Engineer: The surface this antibody Fv covers, on an ArsR family transcriptional regulator from Candidatus Lokiarchaeota, spans helices and loops near the N-terminus, plus the C-terminal end.

The target is: MHRTNMKLENLRLDLLKALSDETRLKLLEFLRHGNEICVCDIEKVFDKTQSTLSRHLKTLTQAGILESRRDGNKKLFKVKDTQIFKLLAVVDNLIKRNERFKKIVELQQKI

The starting design is: VH: QVQLVESGGGVVQPGGSLRLSCAASGFTFSSYHMHWVRQVPGKGLEWVAIIWYDGSNKYYADSVQGRFTISRDNSKKTLFLRMNSLRAEDTAVYYCAKQAKGGNDFDYWGQGTLVTVSS VL: DIQMTQSPSTLSASVGDRVTITCRASQGIDFYLAWYQQKPGKAPKLLIYKIIFLHSGVPSRFSGSGSGTEFTLTITSLQPEDFATYYCQQIEVLYTFGQGTKVEIK

Folding the sequences together gives this model.
Amino acid sequence: MHRTNMKLENLRLDLLKALSDETRLKLLEFLRHGNEICVCDIEKVFDKTQSTLSRHLKTLTQAGILESRRDGNKKLFKVKDTQIFKLLAVVDNLIKRNERFKKIVELQQKI
Amino acid sequence: QVQLVESGGGVVQPGGSLRLSCAASGFTFSSYHMHWVRQVPGKGLEWVAIIWYDGSNKYYADSVQGRFTISRDNSKKTLFLRMNSLRAEDTAVYYCAKQAKGGNDFDYWGQGTLVTVSS
Amino acid sequence: DIQMTQSPSTLSASVGDRVTITCRASQGIDFYLAWYQQKPGKAPKLLIYKIIFLHSGVPSRFSGSGSGTEFTLTITSLQPEDFATYYCQQIEVLYTFGQGTKVEIK
Repeated sequence: MHRTNMKLENLRLDLLKALSDETRLKLLEFLRHGNEICVCDIEKVFDKTQSTLSRHLKTLTQAGILESRRDGNKKLFKVKDTQIFKLLAVVDNLIKRNERFKKIVELQQKI
Repeated sequence: QVQLVESGGGVVQPGGSLRLSCAASGFTFSSYHMHWVRQVPGKGLEWVAIIWYDGSNKYYADSVQGRFTISRDNSKKTLFLRMNSLRAEDTAVYYCAKQAKGGNDFDYWGQGTLVTVSS
Repeated sequence: DIQMTQSPSTLSASVGDRVTITCRASQGIDFYLAWYQQKPGKAPKLLIYKIIFLHSGVPSRFSGSGSGTEFTLTITSLQPEDFATYYCQQIEVLYTFGQGTKVEIK
């Protein structure tokens, strides 16, 4: 769905929607080290079809979170800007402020 | 060049105490979680403890909980392990290890220091 | 706690062989799996992280595979310097090593 106005709230919504998926969050974590990879290799690790993974990668790329390049017949993906992980760290810190979840976050948080 | 150098190992009687040090260089020490891992000679690796980059959180293997304390001095780029109430089963080579960003894998290790607990 | 079980414990092989080492987790660990190599008297070295990514400087004859609870390290053409002990490690919740697999000269 194409958005025709460039209001900040719509841009925020598009970014947050791109992040609001378990597979897309795991893909970001998988690519965190600055590694560059094709969907064919991601498929070997994730329990998802290549078409499903391609759709998720496209969504993240269209939101400006990933970037891609061609290398021969393969399309390679990597994180465009590591600022996205600072955003996720802020999310984790907000979750941690709830005492119920503090220990869970502390044991599982990735930096 | 990342470098980790452990020191402080030696022979100690059961019930005794030791303090291990790990001098770090070649990376921004205060940006990384650090670990201790031990290995009984001829046996496998056993994770011992983690300390967060800023010292705010510490976690221990059940086998050492309540007896060992991990700490760090970021201004001196040094990691510590204080070991109290030592037992024969604590005899091992102790390694310090650096956690990689974003992956939790241990990308650089020291060469280890031997701790022997014997009567 | 997540337990990691490697098989085999010891493996005899010749230079040029294809070697396969298996690691099983007691519960799902997503992609939070690393492999380490250790030679006698030396510290471990990271080989592979996140199941499939080679650490800097690791030869391409090493590869990792698997998902969920079953993971494999493969050496496609064993070299003299590859005779060592190999450990898997889960890093999903805390940091548990497998018991190790020693690769020896046949």

Analyst: Numbering runs sequentially along each chain. The light chain covers mainly the target's Lys26 to Phe46 region, and both chains meet its tail, Glu106 to Ile111. Every structure and binding effect here is a computational judgment, not a measurement.

Engineer: Each step mutates the best design so far, the template. Is light-chain E92K likely to make the binder stickier?

Analyst: Yes, likely stickier, so it enters the template. In CDR-L3, Glu92 makes a backbone hydrogen bond with target Lys110, whereas Lys92 only grazes Gln108 and Lys110. Light-chain Ile52 also loses target Asp41. These contacts don't explain the gain.

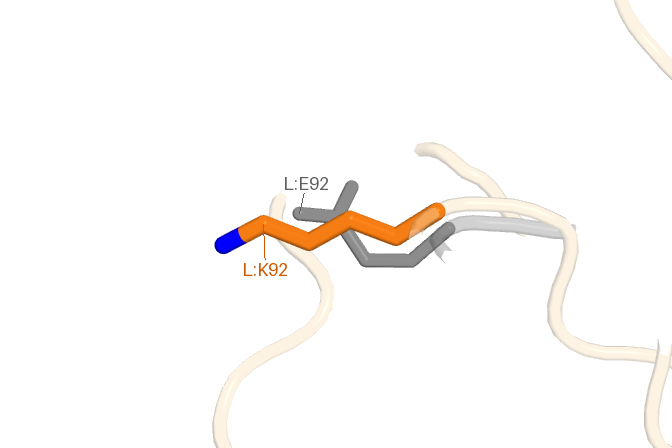
Light-chain E92K, with the old side chain gray and the new one orange; target residues, blue in these close-ups, are too distant to appear here. Dashes in these pictures mark polar contacts in a single prediction; the text follows the consensus of the predictions, so the two can differ.

Engineer: What's the binding outcome of light-chain Y32G?

Analyst: A predicted reduction, so the template stays. Tyr32 in CDR-L1 rests against target Glu29, while glycine makes no lasting contact. Heavy-chain Tyr53 picks up target Ile111, but that apparently cannot make up for losing the ring.

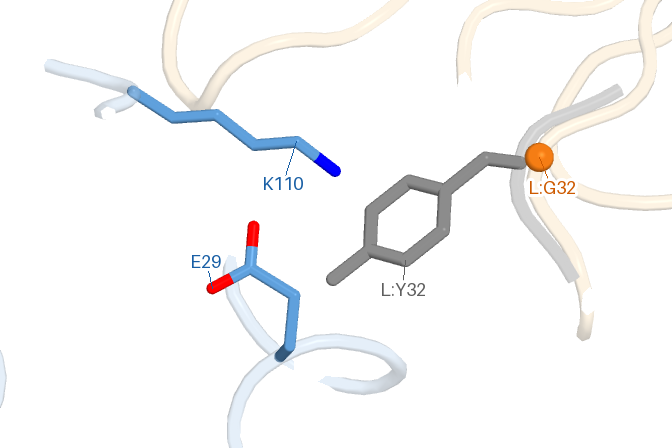
Light-chain Y32G with target Glu29 and Lys110.

Engineer: So if I introduce light-chain I91D, does binding go down?

Analyst: No, it is predicted to hold steady, and the template is unchanged. Ile91 in CDR-L3 only brushes target Lys110, and aspartate has no stable contact, so there seems little to lose. Hydrogen bonding to target His33 shifts from heavy-chain Lys101 to Gly102 and Asp105.

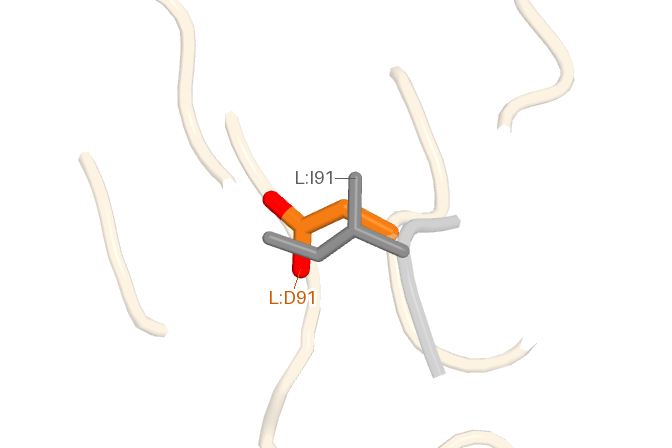
Light-chain I91D, with no target residue near enough to draw.

Engineer: What is the expected affinity change for light-chain D30L, I51L and Y95P together?

Analyst: An expected decrease, so none is kept. Leu30 in CDR-L1 lies against target Lys26 and Phe46 but gives up aspartate's salt bridge to Lys26. Leu51 meets target Val45 more fully, position 95 stays out of steady contact, and light-chain Tyr32 gains hydrogen bonds to target Lys26 and Glu29. The lost charge pair is one suspect, though proline could also distort CDR-L3.

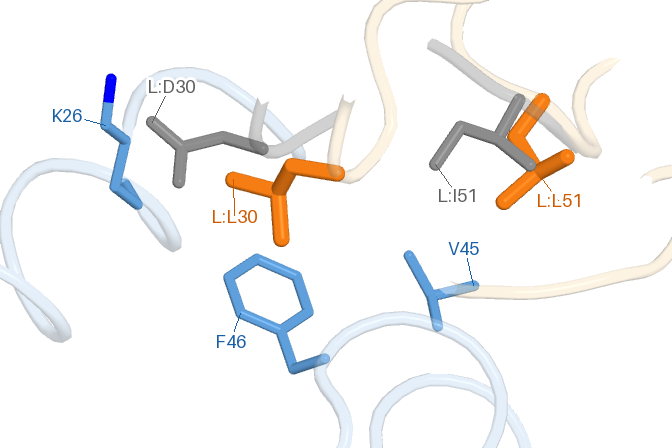
Light-chain D30L and I51L with target Lys26, Val45 and Phe46.

Engineer: Would heavy-chain Y59F, G102V and N104A hurt the binder's grip?

Analyst: No, they are predicted to improve it, and all three join the template. Phe59 in CDR-H2 keeps tyrosine's contacts with target Glu106 and Leu107. In CDR-H3, Val102 settles against target His33, which glycine only skimmed, and Ala104 retains the contact with Lys110. Light-chain Tyr49 loses target His33 and Asn35, while light-chain Lys92 gains a backbone hydrogen bond to Lys110. Valine's added nonpolar surface may help, but no mutation is isolated.

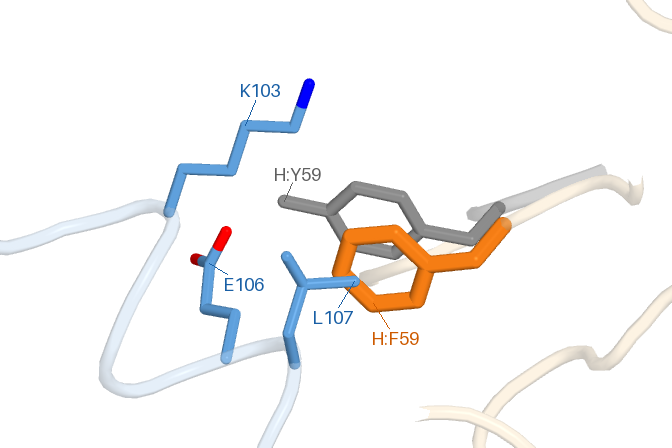
Heavy-chain Y59F with target Lys103, Glu106 and Leu107.

Engineer: Claim: a variant with heavy-chain N57S and F59Y plus light-chain I51V binds about as well as the template. True or false?

Analyst: True, about equally by prediction, so the template stands. Ser57 and Tyr59 each offer a hydroxyl that hydrogen-bonds to target Glu106, Tyr59 also reaches Lys103, and Val51 keeps the contact with target Val45. However, heavy-chain Trp52 loses target Gln109, and heavy-chain Gln99 loses its bond to the Lys110 backbone. Gains and losses may cancel.

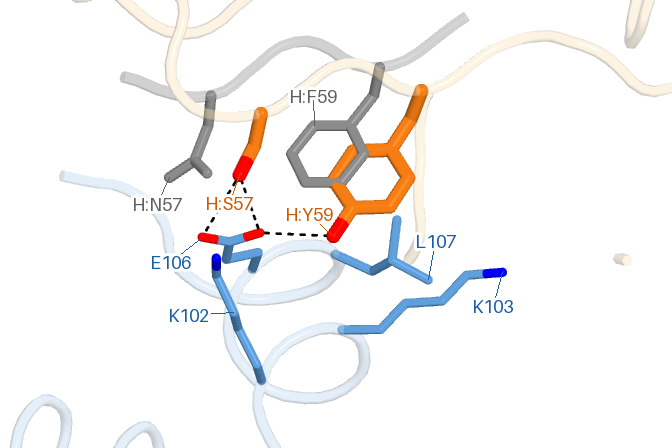
Heavy-chain F59Y and N57S with target Lys102, Lys103, Glu106 and Leu107.

Engineer: Are light-chain Y32S, V93N and L94R likely to make it stickier?

Analyst: No, likely far less sticky, and they are dropped. The variant has no reliable placement, so its contacts are unknown. In the template, Tyr32 skims target Glu29 and Lys110, Val93 lies against Gln108, and Leu94 against Leu107. Polar replacements plausibly spoil that packing.

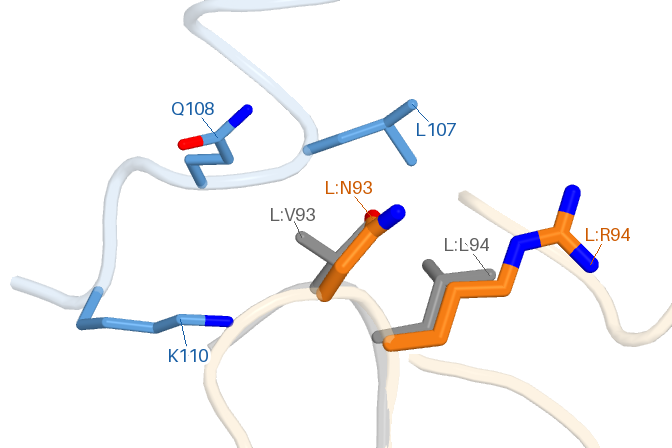
Light-chain V93N and L94R, laid onto the earlier design's pose, with target Leu107, Gln108 and Lys110.

Engineer: What happens to binding with heavy-chain V102Y and light-chain F31W and F53M?

Analyst: A large predicted reduction, so the template remains. Again the binder cannot be placed with confidence. Val102 normally touches target His33, Phe31 nestles among Lys26, Glu29, Phe30 and Phe46, and Phe53 covers Phe30 and Ile37. Larger rings may crowd the first two sites, while methionine gives up a flat aromatic face.

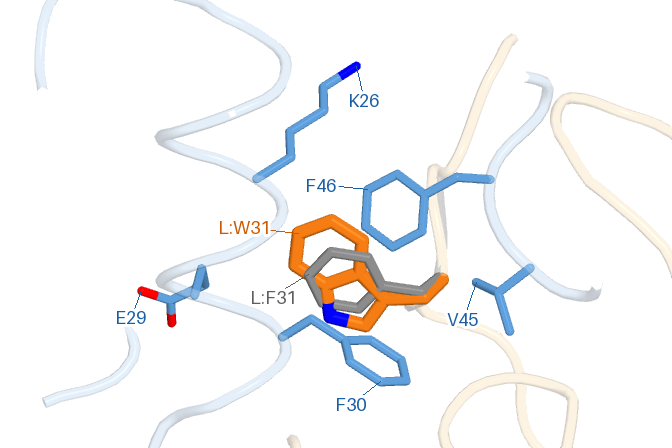
Light-chain F31W with target Lys26, Glu29, Phe30, Val45 and Phe46.

Engineer: If I introduce heavy-chain N57H and K101Q with light-chain I52V, does binding go down?

Analyst: Yes, it drops sharply in the prediction, and none is retained. His57 adds a hydrogen bond to target Glu106, Gln101 grazes Ile111 much as lysine does, and the shorter Val52 still meets Phe30 and Val45. Those modest changes hardly explain the drop. Elsewhere, heavy-chain Trp52, Phe59 and Ala104 lose contacts with the target's tail, suggesting a poorer fit there.

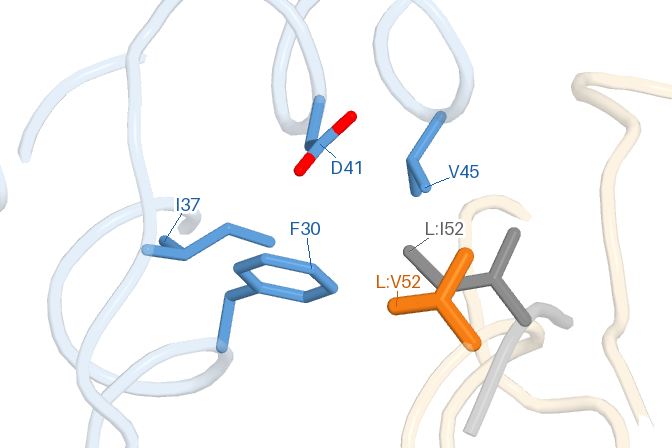
Light-chain I52V with target Phe30, Ile37, Asp41 and Val45.

Engineer: What affinity change is expected from heavy-chain F59D with light-chain V93P and L94F?

Analyst: A large expected decrease, leaving the template as it is. All three positions lose their hold on the target's Glu106 to Gln108 stretch, and heavy-chain Gln99 and Ala104 let go of Lys110. Aspartate may be repelled by Glu106, while proline and a bulkier ring may reshape CDR-L3.

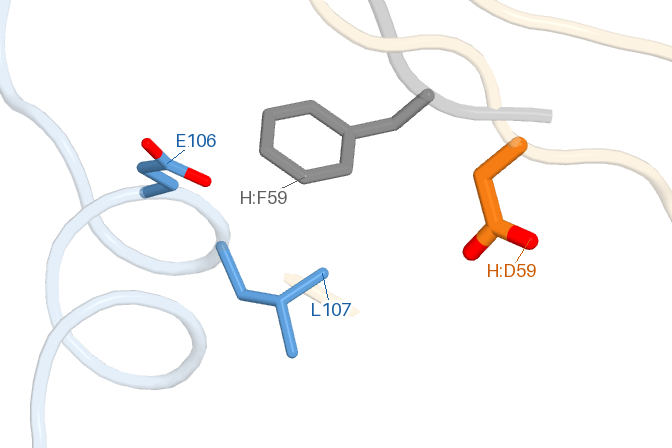
Heavy-chain F59D with target Glu106 and Leu107.

Engineer: Would heavy-chain N57H with light-chain F31L and I91Q hurt the grip?

Analyst: Yes, they are predicted to weaken it greatly, so they are discarded. No trustworthy arrangement emerges. In the template, Asn57 touches target Glu106, Ile91 makes a backbone hydrogen bond with Lys110, and Phe31 sits by Phe30 and Phe46. Leucine may fill that site poorly, but N57H also appears in another much weaker prediction, so the cause is unresolved.

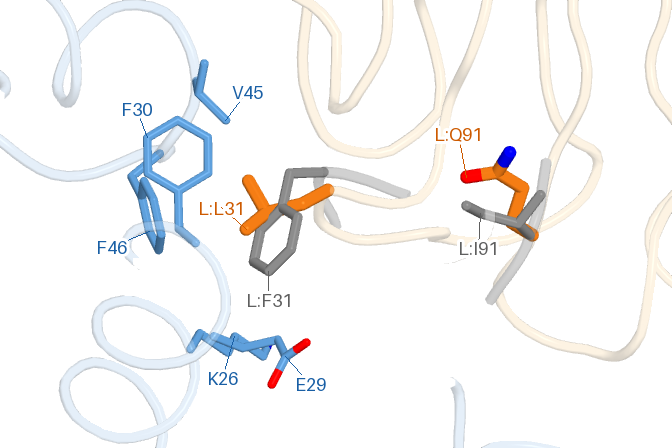
Light-chain F31L and I91Q, laid onto the earlier design's pose, with target Lys26, Glu29, Phe30, Val45 and Phe46.

Engineer: Claim: heavy-chain N57S alone binds about as well as the template. True or false?

Analyst: True, as modelled, so Asn57 stays. Serine trades packing against target Glu106 for a hydrogen bond to it. Either small polar residue seems adequate, perhaps because the new bond merely replaces one to water.

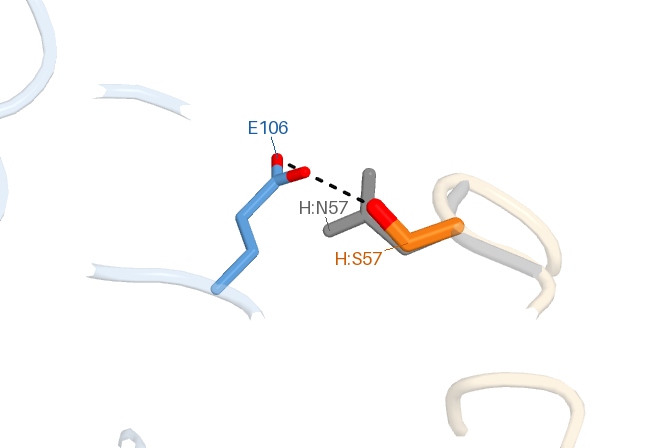
Heavy-chain N57S with target Glu106.

Engineer: Are heavy-chain F59Y and G103I with light-chain I91D likely to make it stickier?

Analyst: Yes, likely stickier, and this becomes the template. Tyr59 adds a hydrogen bond to target Glu106, Ile103 reaches His33 where glycine has no steady contact, and Asp91 preserves the backbone bond with Lys110. Light-chain Tyr49 regains target His33 and Tyr32 settles against Glu29, although Lys92 loses its bond to Lys110. F59Y and I91D each appear in earlier neutral steps, which hints at Ile103 without isolating it.

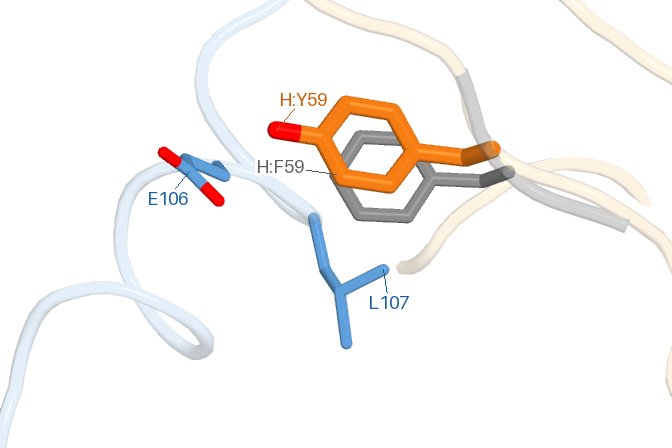
Heavy-chain F59Y with target Glu106 and Leu107.

Engineer: What's the binding outcome of heavy-chain Y59R and Q99G with light-chain L94Y?

Analyst: A large predicted reduction, so the template holds. Arg59 forms a salt bridge with target Glu106 but abandons Leu107. Gly99 lacks the amide that bonds to the Lys110 backbone. Tyr94 still touches Leu107 but loses the backbone hydrogen bonds to it and Lys110. The new charge pair apparently cannot offset the loosened tail.

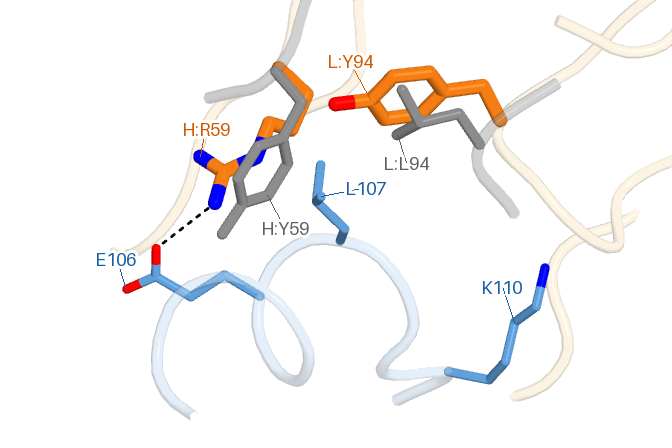
Heavy-chain Y59R and light-chain L94Y with target Glu106, Leu107 and Lys110.

Engineer: And if I introduce heavy-chain K101Y with light-chain Y49N and K50R, does binding go down?

Analyst: Yes, predicted binding falls steeply, and they are left out. Framework Tyr49 packs against and hydrogen-bonds to target His33, which the smaller asparagine scarcely reaches. Arg50 keeps the bond to the target's Phe30 backbone and gains Asn35, but loses lysine's bonds to Glu29 and His33. Position 101 just brushes target Ile111 either way, and heavy-chain Gln99 and Ala104 lose Lys110. The thinner network around His33 may contribute.

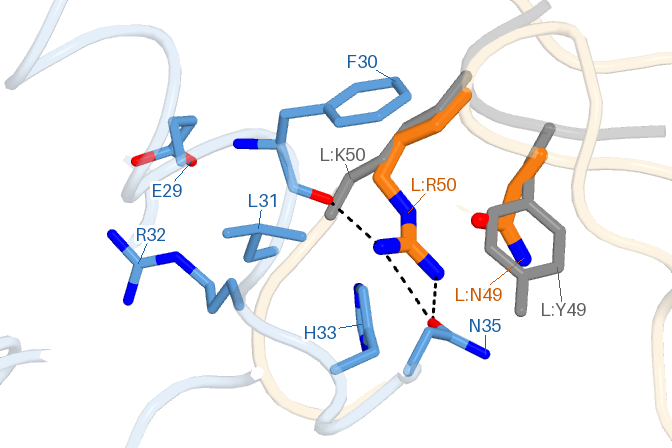
Light-chain K50R and Y49N with target Glu29, Phe30, Leu31, Arg32, His33 and Asn35.

Engineer: Which design comes out best overall?

Analyst: The one carrying heavy-chain G102V, G103I and N104A and light-chain I91D and E92K, with heavy-chain Tyr59 restored. It is predicted to bind far better than the start, with a confidently modelled interface.

Its sequence is: VH: QVQLVESGGGVVQPGGSLRLSCAASGFTFSSYHMHWVRQVPGKGLEWVAIIWYDGSNKYYADSVQGRFTISRDNSKKTLFLRMNSLRAEDTAVYYCAKQAKVIADFDYWGQGTLVTVSS VL: DIQMTQSPSTLSASVGDRVTITCRASQGIDFYLAWYQQKPGKAPKLLIYKIIFLHSGVPSRFSGSGSGTEFTLTITSLQPEDFATYYCQQDKVLYTFGQGTKVEIK

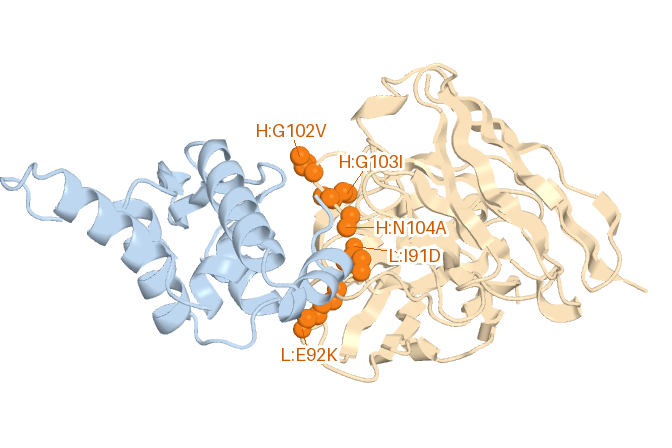
The whole final complex, with the target pale blue, the binder pale orange and side chains that differ from the start as orange spheres.

Engineer: So what does this target want from a binder?

Analyst: The predictions favor nonpolar cover over target Phe30, Ile37, Val45 and Phe46, from light-chain Phe31, Ile51, Ile52 and Phe53. Beside that, light-chain Asp30 pairs with target Lys26, Tyr32 leans on Glu29, and Lys50 bonds to the target backbone. Target His33 suits aliphatic side chains at heavy-chain 102 and 103, together with light-chain Tyr49.

At the tail, they favor an aromatic at heavy-chain 59 against target Glu106 and Leu107, a small polar residue at heavy-chain 57, and light-chain Val93 and Leu94 along Gln108 and Leu107. Heavy-chain Gln99 bonds to the target's Lys110 backbone, and lysine is preferred over glutamate at light-chain 92.

Avoid stripping the ring from light-chain Tyr32. Resizing light-chain Phe31, replacing light-chain Leu94 and charging heavy-chain 59 also look risky, though that evidence comes only from combined mutations.